# Shaping a nanobody against an Acinetobacter gerneri extracytoplasmic protein

The target is an NF045616 family extracytoplasmic (lipo)protein from Acinetobacter gerneri. The site spans several strands and their neighboring loops, mixing aromatic side chains with acidic and basic patches.

Target sequence: MNKILLILCLFFLNCSAYAWPNKELFTVVKGENVCVYTQDKNTSPEDKRIYLYMGEIHPNQAYKTSYSKLYTDKTPPIEKKDCIKINQSNFKYNIPYEITLDMERVYSTRICVNKNANAIYLTQVTDGFNC

Starting nanobody: QVQLVESGGGLVQAGGSLRLSCAASGINFDNNAMGWYRQAPGKERELVAGIRLMSGRTYYADSVKGRFTISRDNAKNTVYLQMNSLKPEDTAVYYCAAERPLINAKTYWGQGTQVTVSS

This is the structural model for those sequences.
């Protein structure tokens, strides 16, 4: 209860000076894919369009999309079982990426993709730009 | 270099309309959002309306829904705020902003344009 309220207050104060609110995008590894989902129950885009895009993030440089897809009439990726797959070949290893899913709401995350033996794994981006 | 140039502010009677424009340069339109914030004397700056430049999806503060319309012209790198049915409570300095909708995204600001709504 108190942690949730404090987090909302901190984000609300920060959001008043910056971008409009966005929600967390969740990720999981499925084979050789990064798979994304929202956990935002009962959401669905009215126009049935889901935009997925990502790009490398670099300090003091404008964001540039390196991968994008438009889905029409796709099941919204609410739960892990319905997640949208992005093949690992679209990522450079140990480079921070920002992934954005734009549907009824906007969801984003920053991750790095790395490989250990024959399996990929994900790490969260720290300090905005570090894997 | 990112630059935002605002125009269209002024004095208008209650019930009137104004159209604000924000011309942007130095921005990649793929993943940016642009929007309008406002700040009245003695109040915090608040997000009024926003638009995602790739999808065209919009956001409105509850206080302006149905009266204000944000739109874009990607060919001109320009975002507009059509303000209809203006109220004295809408009196503020209006700021154009360009930002990515991500935690820790850098925000670029215009210098602001005054909107004054007389009763």
């Amino acid at each position: 209860m108190n942690k949730i309220l404090l987090i909302l207050c901190l984000f609300f104060l920060n959001c008043s000076a910056y971008a409009w609110p966005n929600k967390e995008l969740f990720t999981v590894v499925k084979g050789e894919n990064v798979c994304v989902y929202t956990q935002d129950k009962n959401t669905s885009p009215e126009d049935k369009r889901i935009y997925l895009y990502m790009g490398e993030i670099h300090p003091n440089q404008a964001y540039k999309t390196s991968y994008s897809k438009l889905y029409t009439d796709k099941t919204p990726p609410i739960e892990k079982k319905d997640c949208i797959k992005i093949n690992q070949s679209n990522f450079k290893y140990n480079i921070p990426y920002e992934i954005t899913l734009d549907m009824e709401r906007v969801y984003s995350t920053r991750i790095c993709v790395n490989k250990n033996a024959n399996a990929i794994y994900l790490t969260q981006v720290t300090d905005g730009f570090n894997c | 270099q990112v630059q935002l140039v605002e125009s269209g502010g002024g004095l208008v009677q209650a019930g009137g309309s104004l159209r604000l424009s924000c011309a942007a340069s130095g921005i990649n339109f793929d993943n940016n959002a642009m929007g309008w914030y406002r700040q009245a004397p003695g109040k915090e700056r608040e997000l009024v309306a926003g638009i995602r430049l790739m999808s065209g999806r919009t956001y409105y503060a509850d206080s302006v829904k149905g009266r204000f319309t944000i739109s874009r012209d990607n060919a001109k790198n320009t975002v507009y705020l059509q303000m209809n049915s203006l109220k004295p409570e809408d009196t503020a300095v209006y700021y154009c902003a360009a930002e990515r909708p991500l935690i820790n995204a850098k925000t670029y600001w215009g210098q602001g344009t005054q909107v004054t709504v007389s009763s």

Every structure and binding effect here is computed, not measured. Numbering is sequential along each chain, with no antibody scheme, and residues are the nanobody's unless marked as the target's.

At the start, CDR1 lies against target Tyr63 and Thr65. In CDR2, Arg52 and Arg57 form salt bridges with target Asp102, while CDR3 reaches target Glu98 and Arg110. Each mutant is built on and compared with the best design so far, called the reference.

## 1. p.Met54His + p.Leu102Ser

With p.Met54His + p.Leu102Ser, computed binding is about level, so the starting design remains the reference. His54 adds target Tyr51 to methionine's contact with target Tyr53. Ser102 trades leucine's packing for a hydrogen bond to target Glu98, but the pose shifts and Arg100 loses its salt bridge to that glutamate. Gains and losses may cancel.

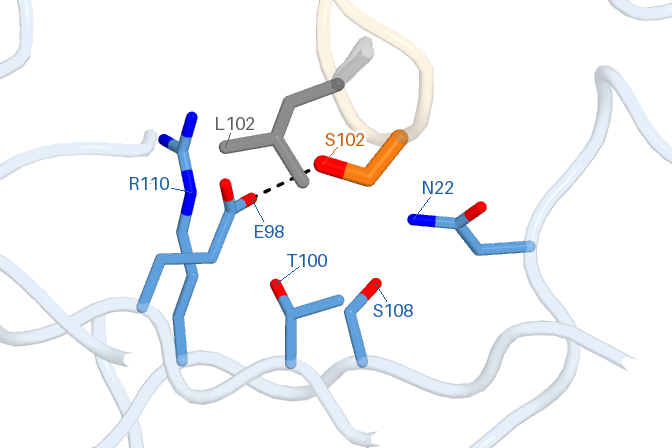
The p.Leu102Ser substitution, with the old side chain gray, the new one orange, and target residues including Glu98 and Arg110 blue. Only one of the repeated predictions is pictured each time, with dashes for its possible hydrogen bonds; only those that persist from model to model count as bonds in the text.

## 2. p.Gly50Leu

The p.Gly50Leu substitution is computed to be neutral and is not kept. In CDR2, leucine rests against target Trp20, which glycine only grazes. There seems to be room here, but little reward for filling it.

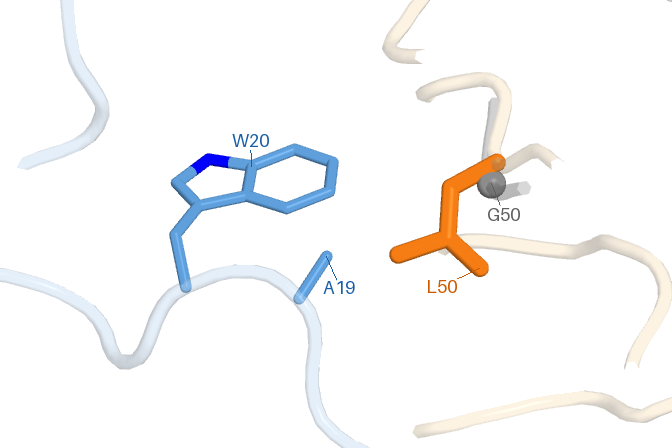
The p.Gly50Leu substitution beside target Ala19 and Trp20.

## 3. p.Ala33Tyr

The p.Ala33Tyr mutant roughly matches the reference in silico and is set aside. Either side chain at this CDR1 position contacts target Trp20. The pose moves and Ile103 gains packing with target Arg110, yet the larger ring brings no clear advantage.

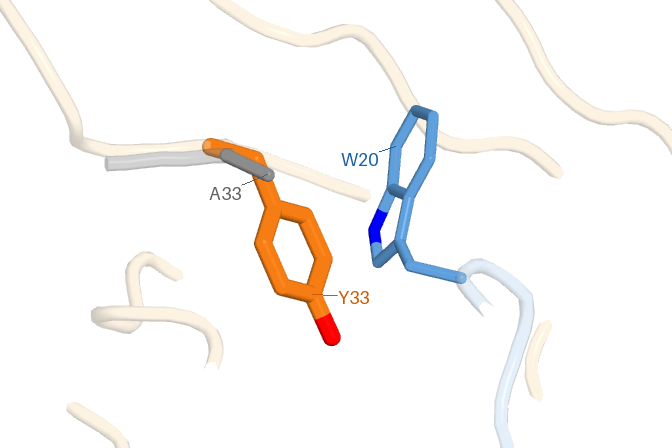
The p.Ala33Tyr substitution beside target Trp20.

## 4. p.Tyr59Asn

Computed binding goes up with p.Tyr59Asn, and this mutant becomes the reference. The smaller CDR2 residue still touches target Trp20, while the Pro101 backbone gains a hydrogen bond to target Ser108. The benefit may be indirect, since the local contacts do not explain it.

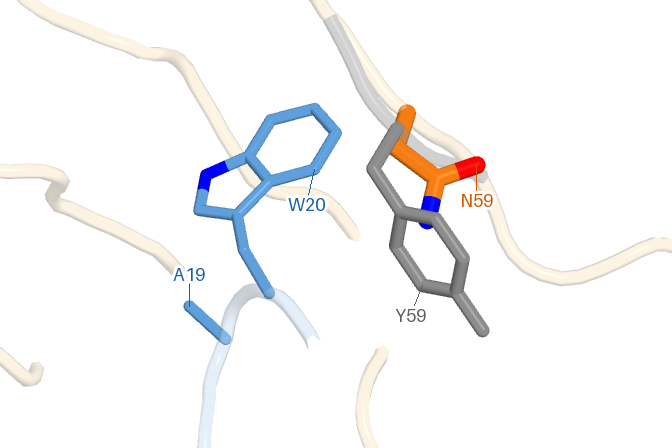
The p.Tyr59Asn substitution with target Ala19 and Trp20.

## 5. p.Asn31Glu + p.Leu53Pro + p.Glu99Arg

The combination p.Asn31Glu + p.Leu53Pro + p.Glu99Arg is computed to be favorable and is carried forward. In CDR1, Glu31 gives up asparagine's contact with target Tyr53, keeps target Tyr63, and hydrogen-bonds to the backbone and side chain of target Thr65. It also meets target Lys64, whose positive charge may suit it.

Pro53 skims the target where leucine had no lasting contact. In CDR3, Arg99 loses glutamate's hold on target Tyr18 and Ala19. The pose shifts, bringing Leu102 against target Ile57 and Tyr63, and Arg100 loses both its salt bridge to target Glu98 and its closeness to target Arg110. No single substitution can take the credit.

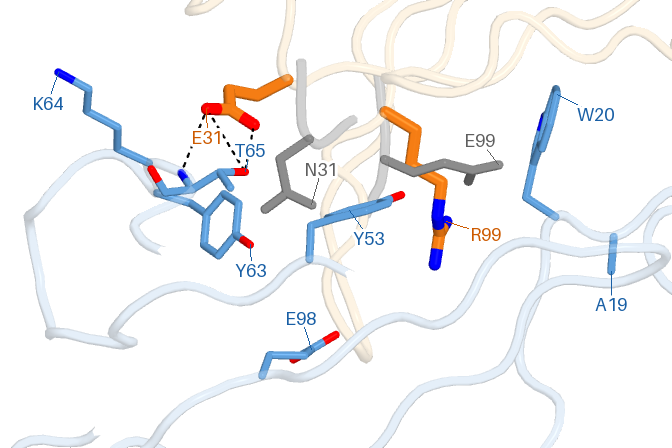
The p.Asn31Glu + p.Glu99Arg substitutions with target Ala19, Trp20, Tyr63, Lys64 and Thr65.

## 6. p.Arg57Lys + p.Arg100Leu + p.Leu102Ile

The p.Arg57Lys + p.Arg100Leu + p.Leu102Ile mutant underperforms badly in silico and is dropped. Arg57 bridges target Asp47 and Asp102 and hydrogen-bonds to the backbone of target Arg49, Asp102 and Met103. Lysine keeps the charge but lacks that broad array of donors, and pairs with target Glu46 instead. Leu100 and Ile102 engage little, and in the shifted pose Arg52 loses its packing with target Trp20. The broken Arg57 network is a plausible cause, though not an isolated one.

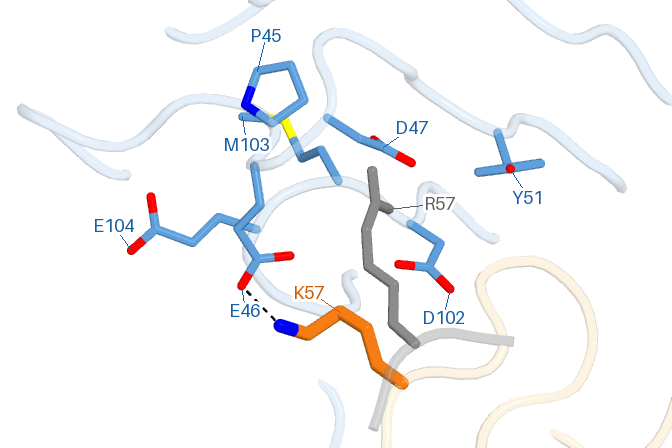
The p.Arg57Lys substitution near target Glu46, Asp47 and Asp102.

## 7. p.Arg52Tyr + p.Asn104Phe

Computed binding goes down sharply with p.Arg52Tyr + p.Asn104Phe, and the reference stands. Arg52 lies against target Trp20 and Val106, pairs with target Asp102, and bonds to the backbone of target Met103 and Glu104. In CDR3, Asn104 hydrogen-bonds to target Asp127. The mutant cannot be placed reliably, but tyrosine could not supply that salt bridge, nor phenylalanine a side-chain hydrogen bond.

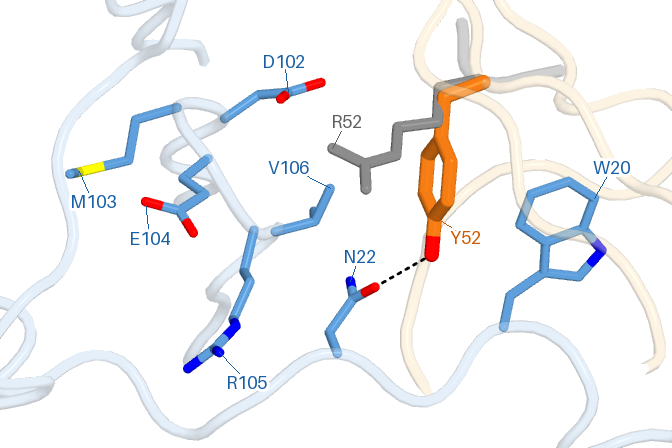
The p.Arg52Tyr substitution with target Trp20, Asp102 and Val106.

## 8. p.Ile51Met + p.Arg57Ile

The pair p.Ile51Met + p.Arg57Ile is computed to be strongly unfavorable and is discarded. No dependable pose emerges, so the new contacts are unknown. Ile51 only brushes target Trp20, which makes the loss of Arg57's charge and hydrogen bonds the likelier explanation.

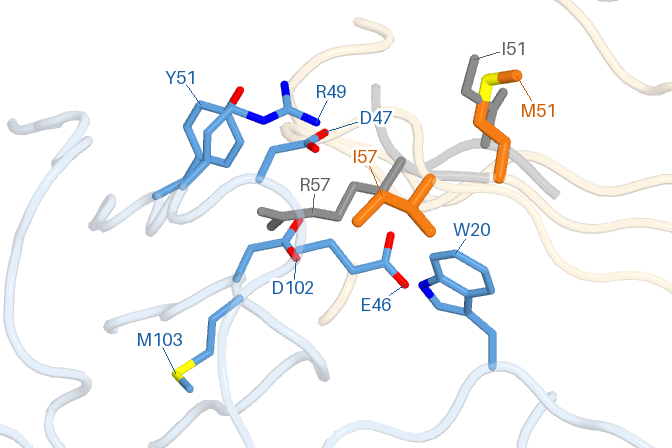
The p.Ile51Met + p.Arg57Ile substitutions with target Trp20, Asp47 and Asp102.

## 9. p.Gly50Lys + p.Arg100Lys + p.Leu102Ile

With p.Gly50Lys + p.Arg100Lys + p.Leu102Ile, computed binding goes far down, and none is retained. Lys50 presses against target Trp20, Lys100 bonds to the backbone of target Tyr63, and Ile102 loses leucine's contact with target Ile57. The pose shifts and CDR1 loosens: Asn28 loses its hydrogen bond, and Glu31 its packing with target Tyr63 and Lys64. Since leucine is tolerated at position 50, lysine's charge may matter more than its bulk, although the other substitutions could be responsible.

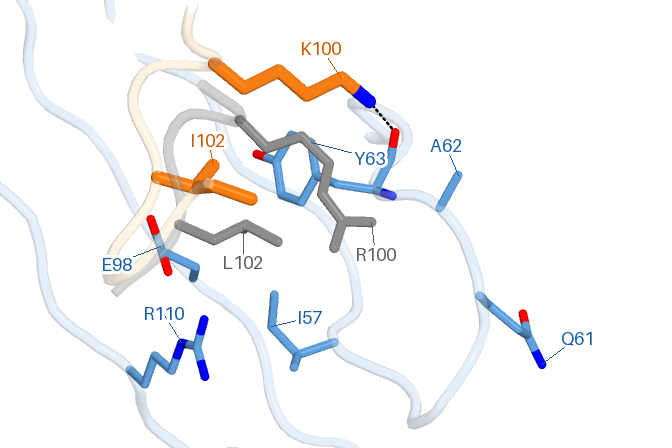
The p.Arg100Lys + p.Leu102Ile substitutions near target Ile57, Tyr63 and Glu98.

## 10. p.Ile51Leu + p.Arg57Tyr

In silico, p.Ile51Leu + p.Arg57Tyr underperforms by a wide margin and is left behind. Tyr57 touches target Asp47, Met103 and Glu104 and bonds to that aspartate's backbone, but arginine's salt bridges are gone. Leu51 makes no persistent contact, and CDR1 loosens again. Aromatic packing seems a poor replacement for charge at this acidic patch.

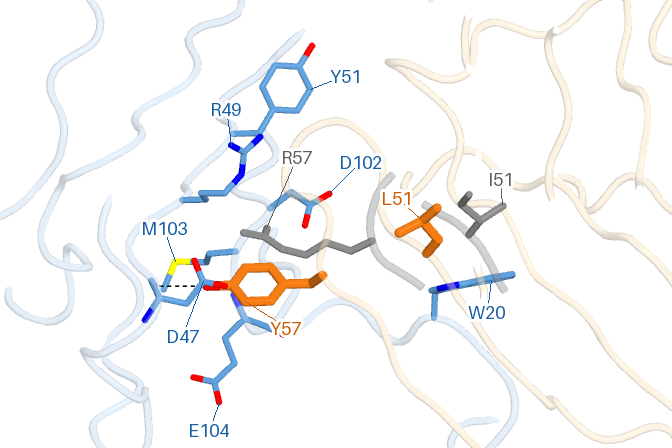
The p.Ile51Leu + p.Arg57Tyr substitutions with target Trp20, Asp47, Asp102 and Met103.

## 11. p.Glu31Tyr

Computed binding hardly changes with p.Glu31Tyr, so Glu31 stays. Tyrosine covers target Tyr63, Lys64 and Thr65, keeping the hydrogen bond to the threonine's side chain but not its backbone. Met54 loses touch with target Thr65. A negative charge appears dispensable at position 31.

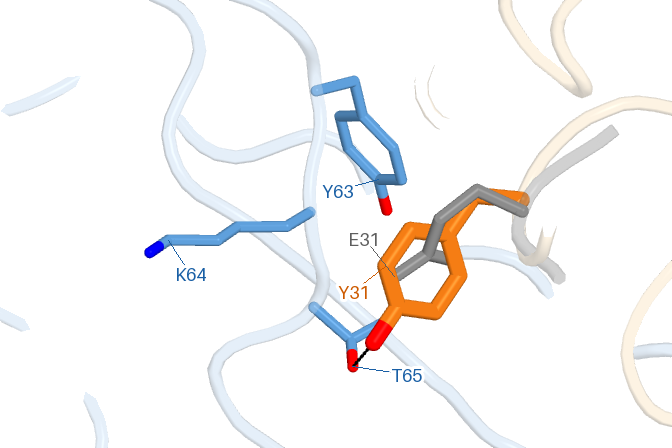
The p.Glu31Tyr substitution beside target Tyr63, Lys64 and Thr65.

## 12. p.Met54His + p.Pro101Leu

The p.Met54His + p.Pro101Leu mutant outperforms the reference in silico and replaces it. Where methionine simply touches target Tyr53 and Thr65, histidine sits against target Tyr51 and Tyr53 and hydrogen-bonds to the threonine. In CDR3, Leu101 replaces proline's glancing contacts with packing against target Trp20 and Val106, and its backbone, now carrying an amide hydrogen, bonds to target Asn22. Either substitution or both may contribute.

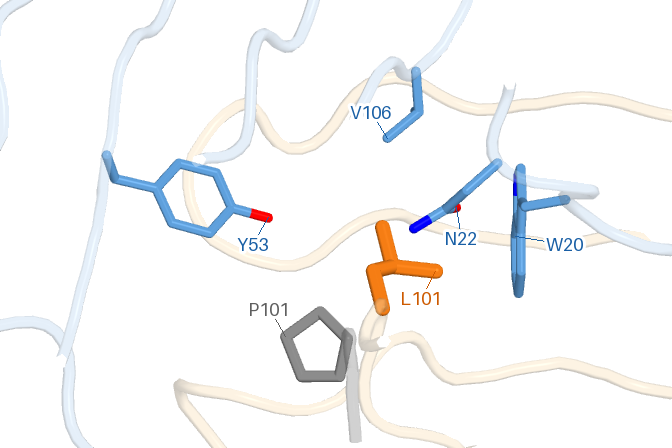
The p.Pro101Leu substitution with target Trp20, Asn22 and Val106.

## 13. p.Leu102Ser

On its own, p.Leu102Ser is computed to be favorable and joins the reference. Leucine's packing with target Ile57, Tyr63 and Glu98 gives way to hydrogen bonds with target Glu98 and Arg110. Arg100 regains its salt bridge to target Glu98, albeit near the like charge of target Arg110, while Ile103 loses contacts. A small hydroxyl plausibly suits this charged surface. Yet His54 and Ser102 together give no gain in mutant 1, so the benefit probably depends on the intervening substitutions.

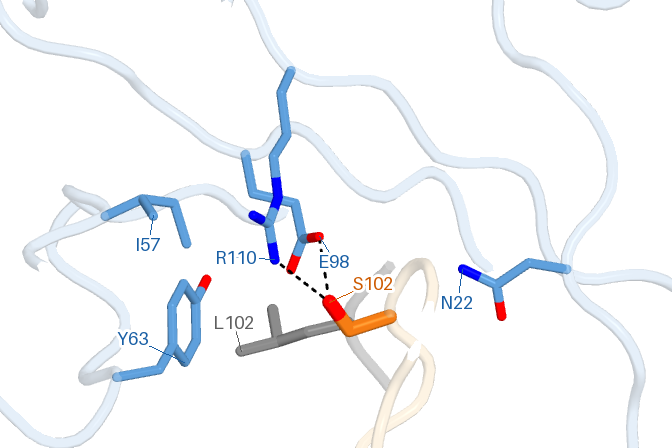
The p.Leu102Ser substitution with target Ile57, Tyr63, Glu98 and Arg110.

## 14. p.Glu31Tyr + p.Arg52Tyr + p.Ser55Glu

The set p.Glu31Tyr + p.Arg52Tyr + p.Ser55Glu is computed to be highly unfavorable and is rejected. With no trustworthy pose, only the old contacts offer clues. Arg52 and its CDR2 neighbor Ser55 both engage target Asp102, so the mutant removes a positive partner and may put a negative one nearby. Tyr31, neutral alone in mutant 11, is less suspect.

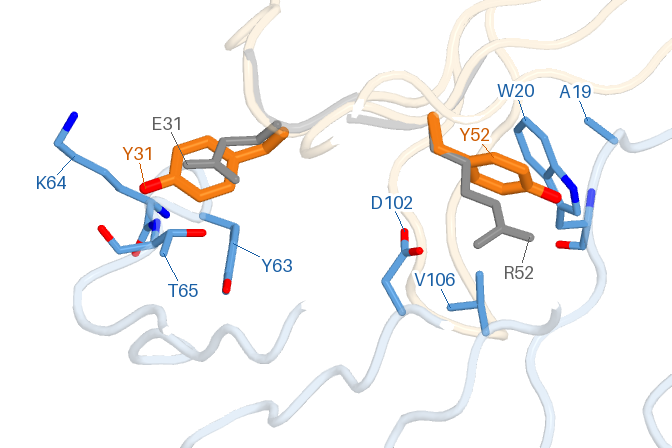
The p.Glu31Tyr + p.Arg52Tyr substitutions laid onto the reference pose, with target Trp20, Tyr63, Thr65 and Asp102.

## 15. p.Arg57Val + p.Ser102Leu

Computed binding goes down steeply with p.Arg57Val + p.Ser102Leu, leaving the reference unchanged. Short, nonpolar Val57 finds no stable partner in place of target Asp47 and Asp102. Leu102 swaps serine's hydrogen bonds for its former packing, the pose shifts, and Arg100 loses its salt bridge. Undoing the serine probably costs something, but the size of the fall points to position 57 too.

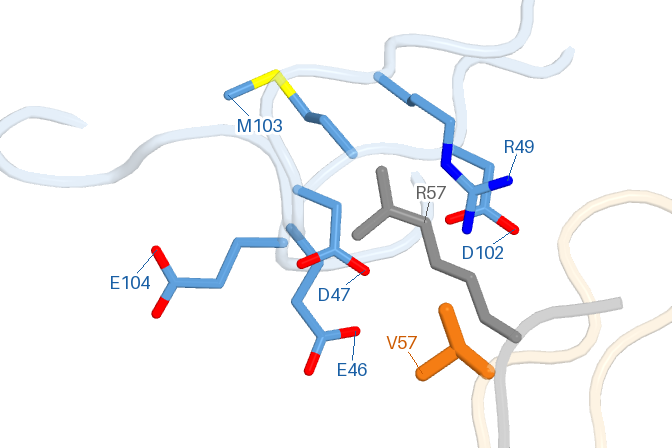
The p.Arg57Val substitution near target Asp47, Arg49 and Asp102.

## 16. p.Asn59Tyr + p.Ile103Pro

The p.Asn59Tyr + p.Ile103Pro mutant outperforms in silico and becomes the reference. Restored Tyr59 covers target Ala19 as well as target Trp20. In CDR3, Pro103 settles against target Asn22, which isoleucine only grazes, and framework Leu47 gains target Tyr18. Because removing Tyr59 helps in mutant 4, either its value depends on context or proline carries this gain.

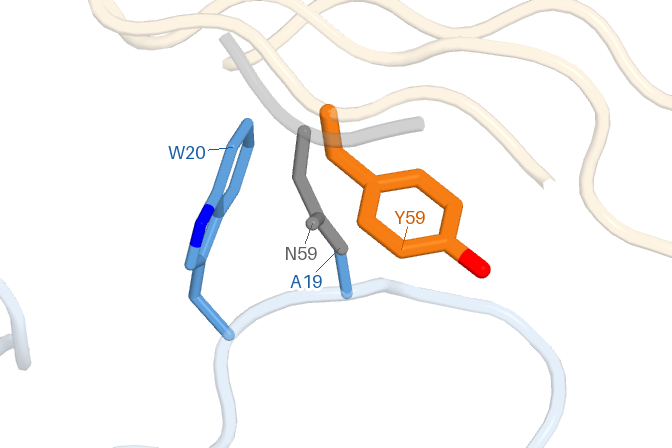
The p.Asn59Tyr substitution beside target Ala19 and Trp20.

## 17. p.Arg52His + p.Ser55Gly

The pair p.Arg52His + p.Ser55Gly is computed to be unfavorable and is not adopted. His52 touches target Tyr18 and hydrogen-bonds to target Asp102, but lacks arginine's salt bridge and its packing with target Trp20 and Val106. Gly55 exchanges serine's contacts with target Tyr51 and Asp102 for a backbone bond to target Arg49. Histidine's remaining link to the aspartate might explain why the loss is milder than in the Tyr52 mutants, though the accompanying substitutions differ.

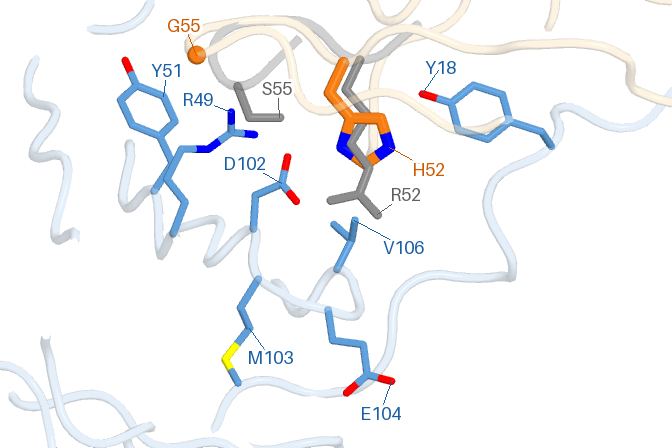
The p.Arg52His + p.Ser55Gly substitutions with target Tyr18, Arg49, Tyr51 and Asp102.

## What this target wants from a binder

The best design is mutant 16, whose predicted binding is far better than the start's and whose interface is modelled with confidence. It carries p.Asn31Glu + p.Leu53Pro + p.Met54His + p.Glu99Arg + p.Pro101Leu + p.Leu102Ser + p.Ile103Pro.

Final nanobody: QVQLVESGGGLVQAGGSLRLSCAASGINFDENAMGWYRQAPGKERELVAGIRPHSGRTYYADSVKGRFTISRDNAKNTVYLQMNSLKPEDTAVYYCAARRLSPNAKTYWGQGTQVTVSS

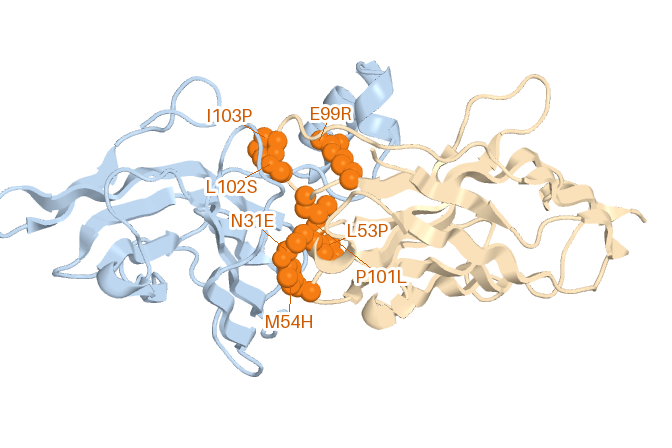
The final complex, with the target pale blue, the nanobody pale orange, and side chains that differ from the start as orange spheres.

Above all, the predictions favor arginines at positions 52 and 57, converging with Ser55 on target Asp102, while Arg57 also holds target Asp47. Every mutant lacking either arginine underperforms in silico, although each carries other substitutions too.

Around that core, they favor histidine at 54 against target Tyr51, Tyr53 and Thr65, and a residue at 31, glutamate or tyrosine, that both packs and hydrogen-bonds along target Tyr63 to Thr65. The preferred CDR3 combines hydrophobic Leu101 on target Trp20 and Val106, small polar Ser102 at target Glu98 and Arg110, and Pro103 on target Asn22.

Extra bulk at 33 or a leucine at 50 brings no predicted gain, and the choice at 59 remains unsettled. The predictions argue against replacing the CDR2 arginines, even with lysine at 57. More tentatively, they disfavor lysine at 50, glutamate or glycine at 55, and isoleucine at 102 combined with the loss of Arg100.